Target, a PIN domain-containing protein from Alphaproteobacteria: MSDAVLDSSAVLALLLAEPGADKVRSALPGALLSTVNFAEIVSKLCERGMPADQARAAIETIGVEIVDFDLDQACITGDLRNRTRSAGLSLGDRACLALASSRKLPAITADTAWTTLPNFEIIAIRGSGT

Starting nanobody, numbered sequentially rather than by an antibody scheme: QVQLQESGGGLVQPGGSLRLSCAASGDISNIFFMGWYRQSPGKQRELVATILSSGVAAHVYSVKGRFTISRENAKNAWYLQMNSLKPEDTGVYYCHAALREDSSSWGQGTQVTVSS

Predicted starting complex, target first:
Amino acid sequence: MSDAVLDSSAVLALLLAEPGADKVRSALPGALLSTVNFAEIVSKLCERGMPADQARAAIETIGVEIVDFDLDQACITGDLRNRTRSAGLSLGDRACLALASSRKLPAITADTAWTTLPNFEIIAIRGSGT
Amino acid sequence: QVQLQESGGGLVQPGGSLRLSCAASGDISNIFFMGWYRQSPGKQRELVATILSSGVAAHVYSVKGRFTISRENAKNAWYLQMNSLKPEDTGVYYCHAALREDSSSWGQGTQVTVSS
């Protein structure tokens, strides 16, 4: 079983039982999640009225290793801007890739646009555009 | 539109158990997450527990270990199992659905009274 870094869309797919959830569940042993992507997930759940402490508890229940976003990752995130411009990735998406790059691990996402990125190992949990 | 109906409330002695049920009808696929809330006399409505579509649940600290939220997909039903009930658990319990369309739905509530 290899480790991987999950982006927000992958974790949300698992939490909300969306398409691709089973693929995320299979990757949970050894999975990592950046605190930047953690914040995005909490924001999405809180937008619908879930208190932040409940959102945190839900994420922690799935058993991922939560990794603080540090200065090295911030620099990598900033540097990735040009390498990811064609796929239109957000700051949070690049933070996920920064963690994946620094740990030499694949990134797992529901966003198929990531599969067009050269020099990253991307595991898409859905087919084209689903 | 999602309609919610609670049941299972009643009078119970301290230390006892109750199981609350929430039956949902209408556009069930529109539910983002479900929760149970309670309102004690003279107090504001407060969250008790939440459950996501995946079955992942979270409980507030005051009920952790005593209450369990769950769902039964085949029946479009949600439950709150309440064990080791205390007088401070007395109140009206409401089922709540947060909907994907930035709205919510509430049941009419079911009374739980914990009294010797």
């Amino acid at each position: 079983m290899s480790d991987a870094v999950l982006d927000s869309s992958a974790v949300l797919a698992l939490l909300l039982a969306e398409p691709g959830a089973d693929k995320v569940r299979s990757a949970l042993p050894g999975a990592l999640l950046s605190t930047v992507n953690f914040a995005e997930i909490v924001s999405k759940l809180c937008e619908r009225g879930m208190p932040a402490d409940q959102a945190r508890a839900a994420i922690e229940t799935i058993g991922v290793e939560i990794v603080d976003f540090d200065l090295d990752q911030a620099c990598i995130t900033g540097d990735l801007r040009n390498r990811t411009r064609s796929a239109g990735l957000s700051l949070g998406d690049r933070a996920c890739l920064a963690l994946a790059s620094s740990r030499k691990l694949p990134a797992i996402t529901a966003d198929t646009a990531w599969t067009t990125l050269p020099n990253f190992e991307i595991i898409a949990i859905r087919g084209s555009g689903t | 539109q999602v309609q919610l109906q609670e049941s299972g409330g009643g009078l119970v002695q301290p230390g006892g158990s109750l199981r609350l049920s929430c039956a949902a009808s209408g556009d069930i696929s529109n539910i983002f997450f479900m929760g149970w809330y309670r309102q004690s006399p003279g107090k504001q409505r407060e969250l008790v527990a939440t459950i996501l579509s995946s079955g992942v649940a979270a409980h507030v600290y005051s009920v952790k270990g005593r209450f369990t939220i769950s769902r039964e997909n085949a029946k479009n039903a949600w439950y709150l199992q309440m064990n080791s009930l205390k007088p401070e658990d007395t109140g009206v319990y409401y089922c709540h659905a947060a909907l994907r369309e930035d709205s919510s739905s509430w049941g009419q509530g079911t009374q739980v009274t914990v009294s010797s």

Every structure and binding outcome here is a computed prediction, with no measurement behind it.

## Variant 1: F33Q+S54I+A58H

As long as F33Q+S54I+A58H is included, the binder is predicted to fall far short of the starting design. Originally, its CDR1 residue Phe33 rests against target Arg48 and Met50. In CDR2, Ser54 hydrogen-bonds to the backbone of target Leu15, and Ala58 lies against target Gln54. Isoleucine removes the serine hydroxyl and histidine adds bulk, but the variant has no reliable docked structure, and no single substitution can be blamed.

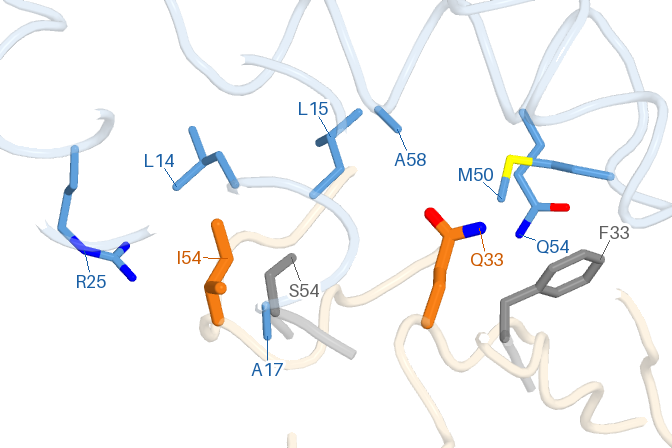
S54I and F33Q, with old side chains in gray, new ones in orange and target residues, including Leu15, Met50 and Gln54, in blue. In every panel, a dashed line is a polar contact in that particular model; only those that persist from model to model count as bonds in the text.

## Variant 2: F32S+F33H+L52G

Predicted engagement of the target by the F32S+F33H+L52G variant wanes sharply. In the running best, Phe32 in CDR1 meets target Leu16, Leu45 and Arg48, while Leu52 in CDR2 covers target Leu15 and Met50. Together the substitutions strip away much nonpolar surface, which may explain why no convincing binding arrangement emerges.

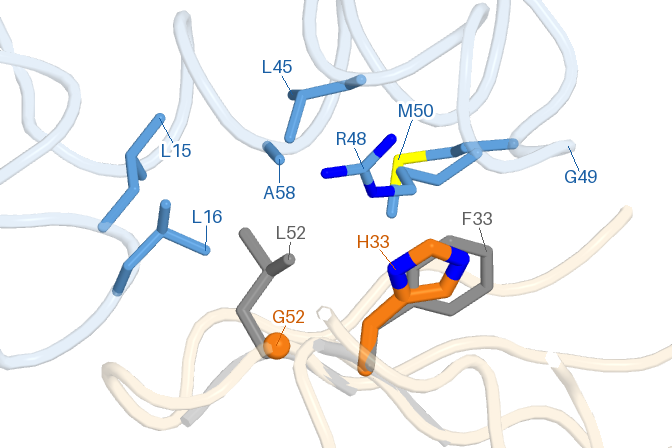
F33H and L52G near target Leu15, Arg48 and Met50, with the variant overlaid on the earlier pose.

## Variant 3: H59N

Here H59N is examined, and predicted binding is diminished by it. The backbone of His59 in CDR2 hydrogen-bonds to target Gln54, which Asn59 only grazes. Nearby contacts rearrange: binder Ser53 gains a hydrogen bond to the backbone of target Leu16, but binder Phe32 loses target Leu45. Since the original bond comes from the backbone, the side chain probably acts indirectly, through the seating of the loop.

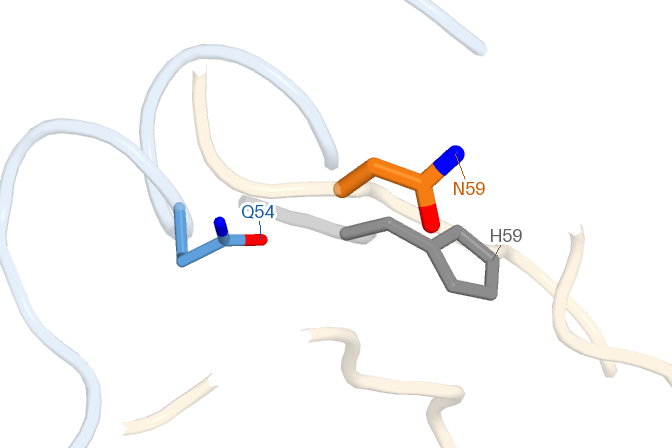
H59N beside target Gln54.

## Variant 4: L52W

Should the binder carry L52W, its affinity is expected to fall steeply. Leu52 fits against target Leu15 and Met50, whereas the tryptophan variant cannot be placed with confidence. Both side chains are hydrophobic, so the likely problem is the shape of the large, rigid indole.

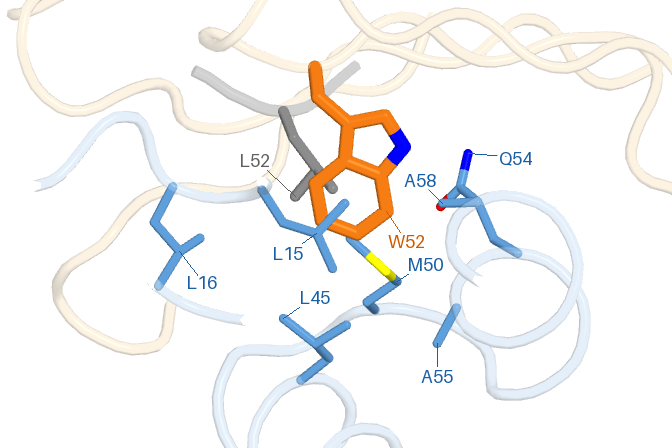
L52W among target Leu15, Leu16, Leu45 and Met50.

## Variant 5: F32Y+L52K+A58N

The F32Y+L52K+A58N variant shows greatly reduced binding in the prediction, with no dependable pose. It adds a hydroxyl to the ring facing target Leu16 and Leu45, a charge at target Leu15 and Met50, and an amide near target Gln54. Burying polar groups without partners is costly, a plausible reason for the combined loss.

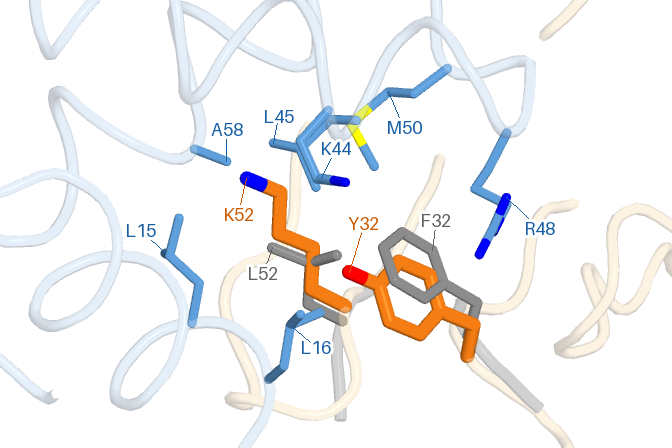
F32Y and L52K near target Leu15, Leu16, Leu45 and Met50, with the variant superimposed on the earlier pose.

## Variant 6: D102G

The computed verdict on D102G is improved binding. This CDR3 position only brushes target Arg48, as either aspartate or glycine, so the contacts do not explain the gain. Glycine may let the loop relax. D102G is carried forward in the new running best.

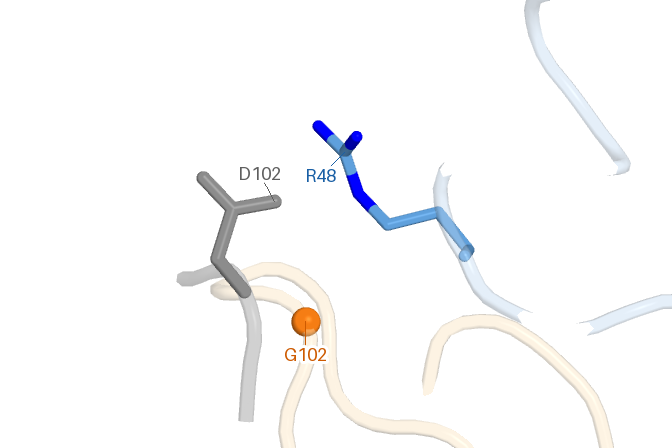
D102G near target Arg48.

## Variant 7: F32L+V56E+A58S

With F32L+V56E+A58S included, the binder is predicted to underperform the running best by a wide margin, and its placement becomes uncertain. Val56 in CDR2 normally sits against target Leu15, Ala58 and Thr61, a largely nonpolar setting ill suited to glutamate. However, the loss of the ring at binder position 32 and the new hydroxyl at 58 may also contribute.

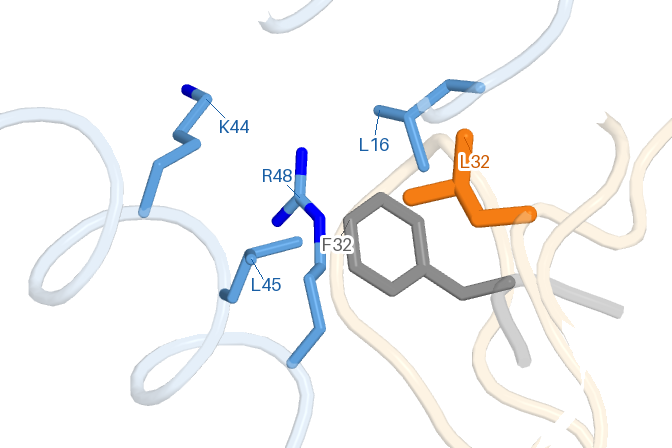
F32L with target Leu16, Lys44, Leu45 and Arg48.

## Variant 8: F33A+V56I+E101S

Modelled engagement of the target by the F33A+V56I+E101S variant intensifies. Ala33 gives up the packing of Phe33 against target Arg48, Gly49 and Met50. Ile56 keeps target Leu15 and trades target Ala58 and Thr61 for Leu14 and Ile62, good partners for a longer aliphatic side chain. Position 101 in CDR3 makes no lasting contact before or after.

The nanobody also shifts. Its Phe32 reaches target Met50 and framework Tyr37 hydrogen-bonds to target Gln54, while its Ser54 loses the backbone-to-backbone bond with target Leu15. The credit cannot be divided, and all three substitutions join the running best.

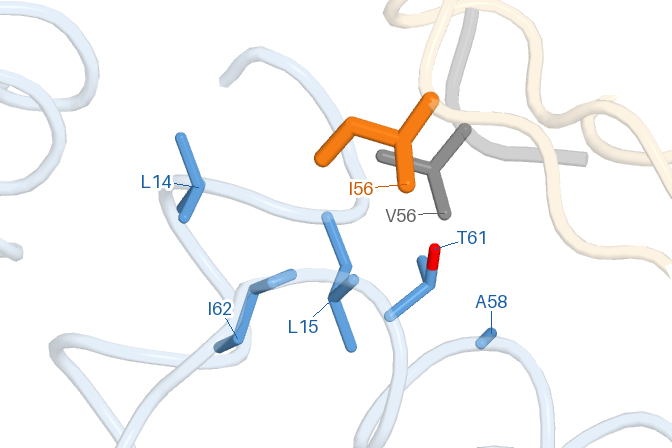
V56I with target Leu14, Leu15, Ala58, Thr61 and Ile62.

## Variant 9: S54G+I56L+L99V

Here S54G+I56L+L99V is examined, and predicted binding drops markedly. Gly54 lacks serine's hydrogen bond to the backbone of target Leu15 and its contact with target Ala17. Leu56 no longer packs against target Leu14 and Leu15, and only skims Arg25 and Ile62. Position 99 in CDR3 stays marginal to target Arg48, so the CDR2 substitutions are the likelier causes.

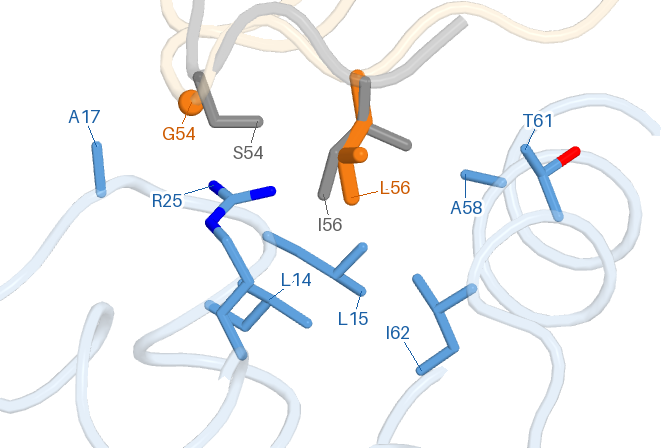
I56L and S54G near target Leu14, Leu15, Ala17, Arg25 and Ile62.

## Variant 10: L52P

Should the binder carry L52P, its predicted affinity plunges, and no trustworthy complex forms. Leu52 now spans target Leu15, Met50 and Ala58. Proline has less reach and constrains the backbone. Taken with the tryptophan result, this suggests that the site needs something close to leucine's shape.

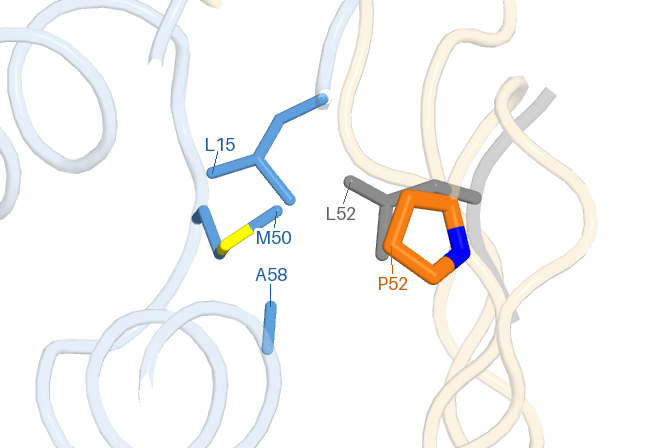
L52P with target Leu15, Met50 and Ala58.

## Variant 11: M34Q+T50H+S54L

The M34Q+T50H+S54L variant shows much weaker predicted binding and no well-defined pose. Met34 in CDR1 has little contact with the target, but Thr50 in CDR2 hydrogen-bonds to target Gln54, and binder Ser54 to the backbone of target Leu15. Replacing these small hydroxyl-bearing residues with larger ones could disrupt both bonds, though the effects are not separated.

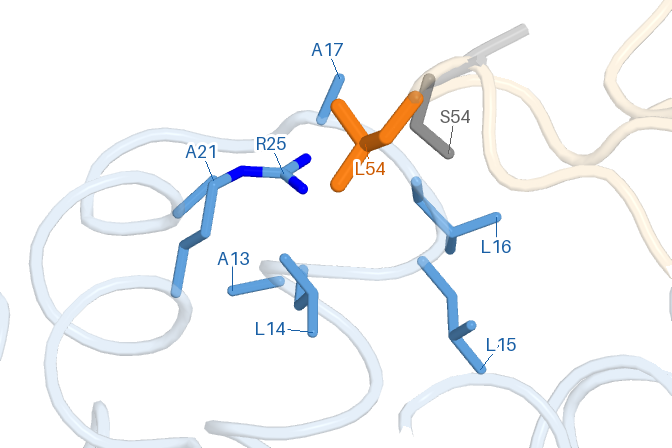
S54L near target Leu14, Leu15 and Ala17, with the variant laid over the earlier pose.

## Variant 12: G35Y

The predicted verdict on G35Y is severely reduced binding. Gly35 in CDR1 hardly meets the target, whereas Tyr35 packs against target Met50. Yet the binder moves: its Phe32 loses Met50, and its Tyr37 loses the hydrogen bond to target Gln54. The ring appears to displace better interactions than it creates.

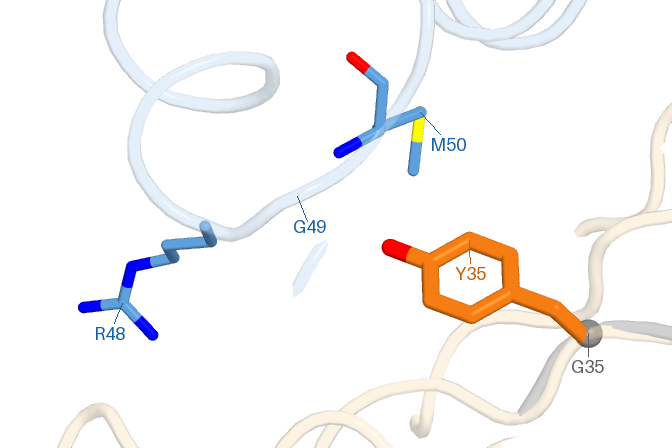
G35Y near target Arg48, Gly49 and Met50, with the old binder laid onto the new pose.

## Variant 13: A58W

As long as A58W is included, the binder is expected to trail the running best badly. Tryptophan contacts target Ala57 and Thr61, just as alanine does, but the neighboring binder Ala57 loses its backbone hydrogen bond to target Thr61. The extra bulk may push the strand away from the target helix.

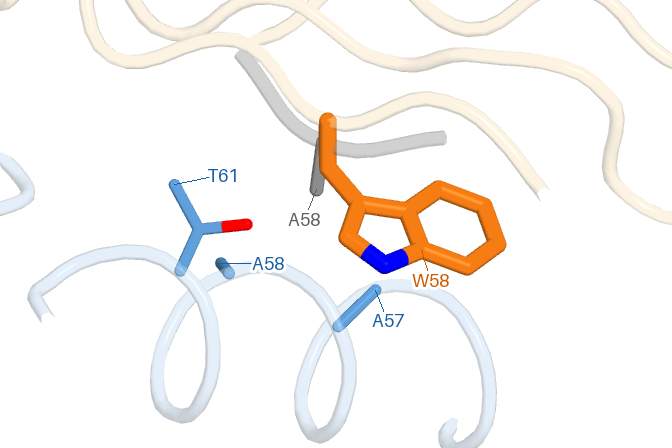
A58W against target Ala57, Ala58 and Thr61.

## Variant 14: A58S

Computed engagement of the target by the A58S variant weakens greatly. Serine keeps alanine's contacts and even hydrogen-bonds to the backbone of target Ala57. Meanwhile, binder Leu52 loses target Met50 and binder Ser54 loses target Ala17. Position 58 seems so snug that even a hydroxyl disturbs the rest of CDR2.

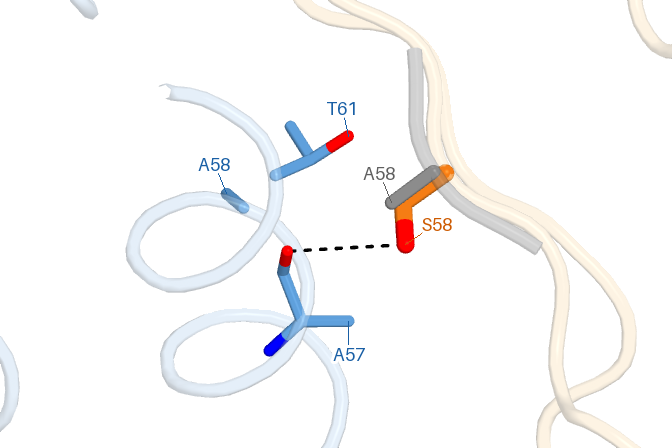
A58S against target Ala57, Ala58 and Thr61.

## Variant 15: S53I

Here S53I is examined, and predicted binding is enhanced by it. Ser53 in CDR2 has no consistent partner in the running best, while Ile53 packs against target Leu16. Covering this nonpolar side chain without sacrificing other contacts probably accounts for the gain. S53I is kept in the running best.

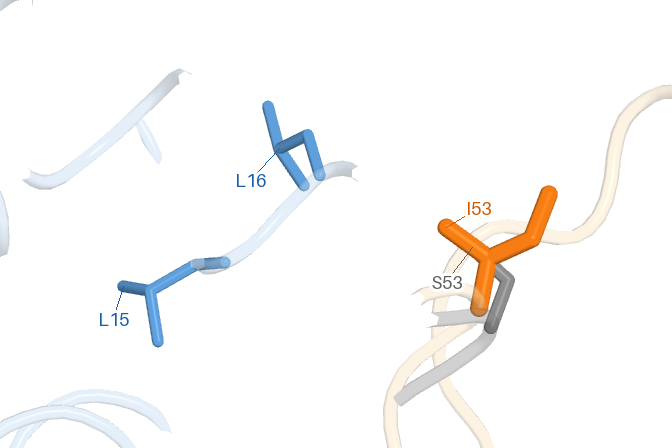
S53I beside target Leu15 and Leu16.

## Variant 16: I56L

Should the binder carry I56L alone, its modelled affinity falls sharply. Isoleucine's packing against target Leu14, Leu15 and Ile62 gives way to glancing contacts with Arg25, Thr61 and Ile62. Binder Leu52 and Ser54 also lose target Met50 and Ala17, respectively. Leucine is isoleucine's isomer, so the position of the branch appears to matter.

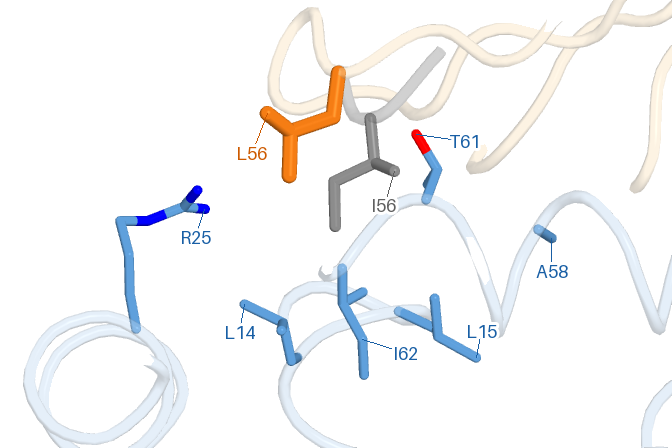
I56L with target Leu14, Leu15, Arg25, Thr61 and Ile62.

## Variant 17: N30R

The N30R variant shows essentially unchanged predicted binding. Neither asparagine nor arginine at this CDR1 position holds a contact with the target, so the added charge has no evident partner. The substitution is not retained.

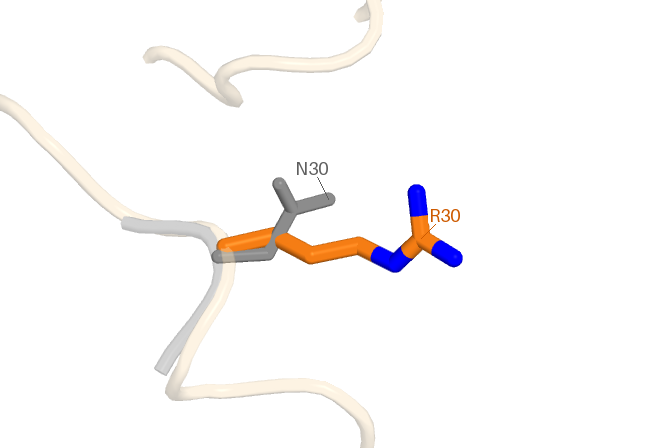
N30R, with no target residue close enough to be drawn.

## Variant 18: I56F

The computed verdict on I56F is strongly reduced binding. Phenylalanine keeps target Leu14 and Ile62 and reaches Arg25, Leu28 and Thr61, but gives up Leu15. New hydrogen bonds form elsewhere, yet binder Leu52 loses target Met50, Ser54 loses target Ala17, and binder Ala58 loses target Thr61. As with leucine, a side chain lacking a beta branch seems to unsettle CDR2.

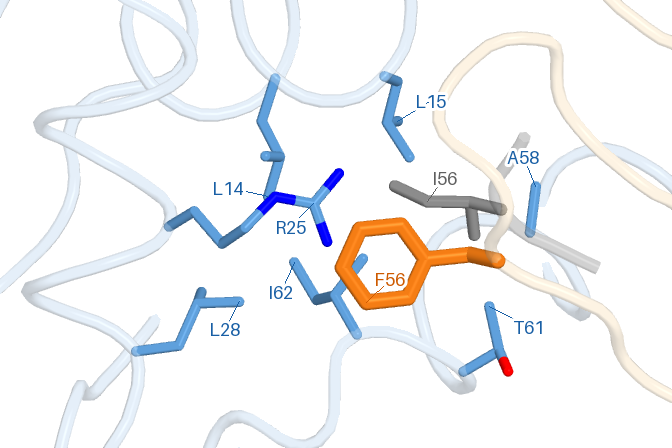
I56F with target Leu14, Leu15, Arg25, Leu28, Thr61 and Ile62.

## The resulting design

The best design overall carries F33A+S53I+V56I+E101S+D102G. It is predicted to bind far better than the starting nanobody, through a confidently modelled interface.

Its sequence: QVQLQESGGGLVQPGGSLRLSCAASGDISNIFAMGWYRQSPGKQRELVATILISGIAAHVYSVKGRFTISRENAKNAWYLQMNSLKPEDTGVYYCHAALRSGSSSWGQGTQVTVSS

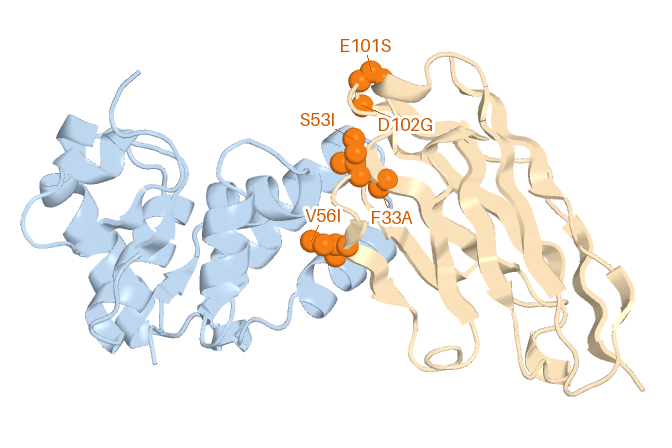
The final complex, with the target in pale blue, the binder in pale orange and the side chains that differ from the start as orange spheres.

## What this target wants

The predictions favor a close-fitting, largely nonpolar CDR2. Binder Leu52 covers target Leu15, Met50 and Ala58, and Ile53 covers target Leu16. Position 56 does best with a beta-branched aliphatic residue, here isoleucine against target Leu14, Leu15 and Ile62. Position 58 favors alanine against target Ala57 and Thr61. In CDR1, Phe32 spans target Leu16, Leu45, Arg48 and Met50, while position 33 can be small.

Hydrogen bonds surround this core: binder Tyr37 and Thr50 to target Gln54, binder Ser54 to the backbone of target Leu15, and the backbone of binder Ala57 to target Thr61. Phe32, Thr50 and Ser54 look worth keeping, although they are replaced only in combinations. His59 is preferred over asparagine, and Gly102 over aspartate for reasons that remain unclear.

The predictions disfavor bulk at binder positions 35, 52 and 58, proline at 52, serine at 58, and leucine or phenylalanine at 56. A new contact tends to help only when the surrounding ones survive.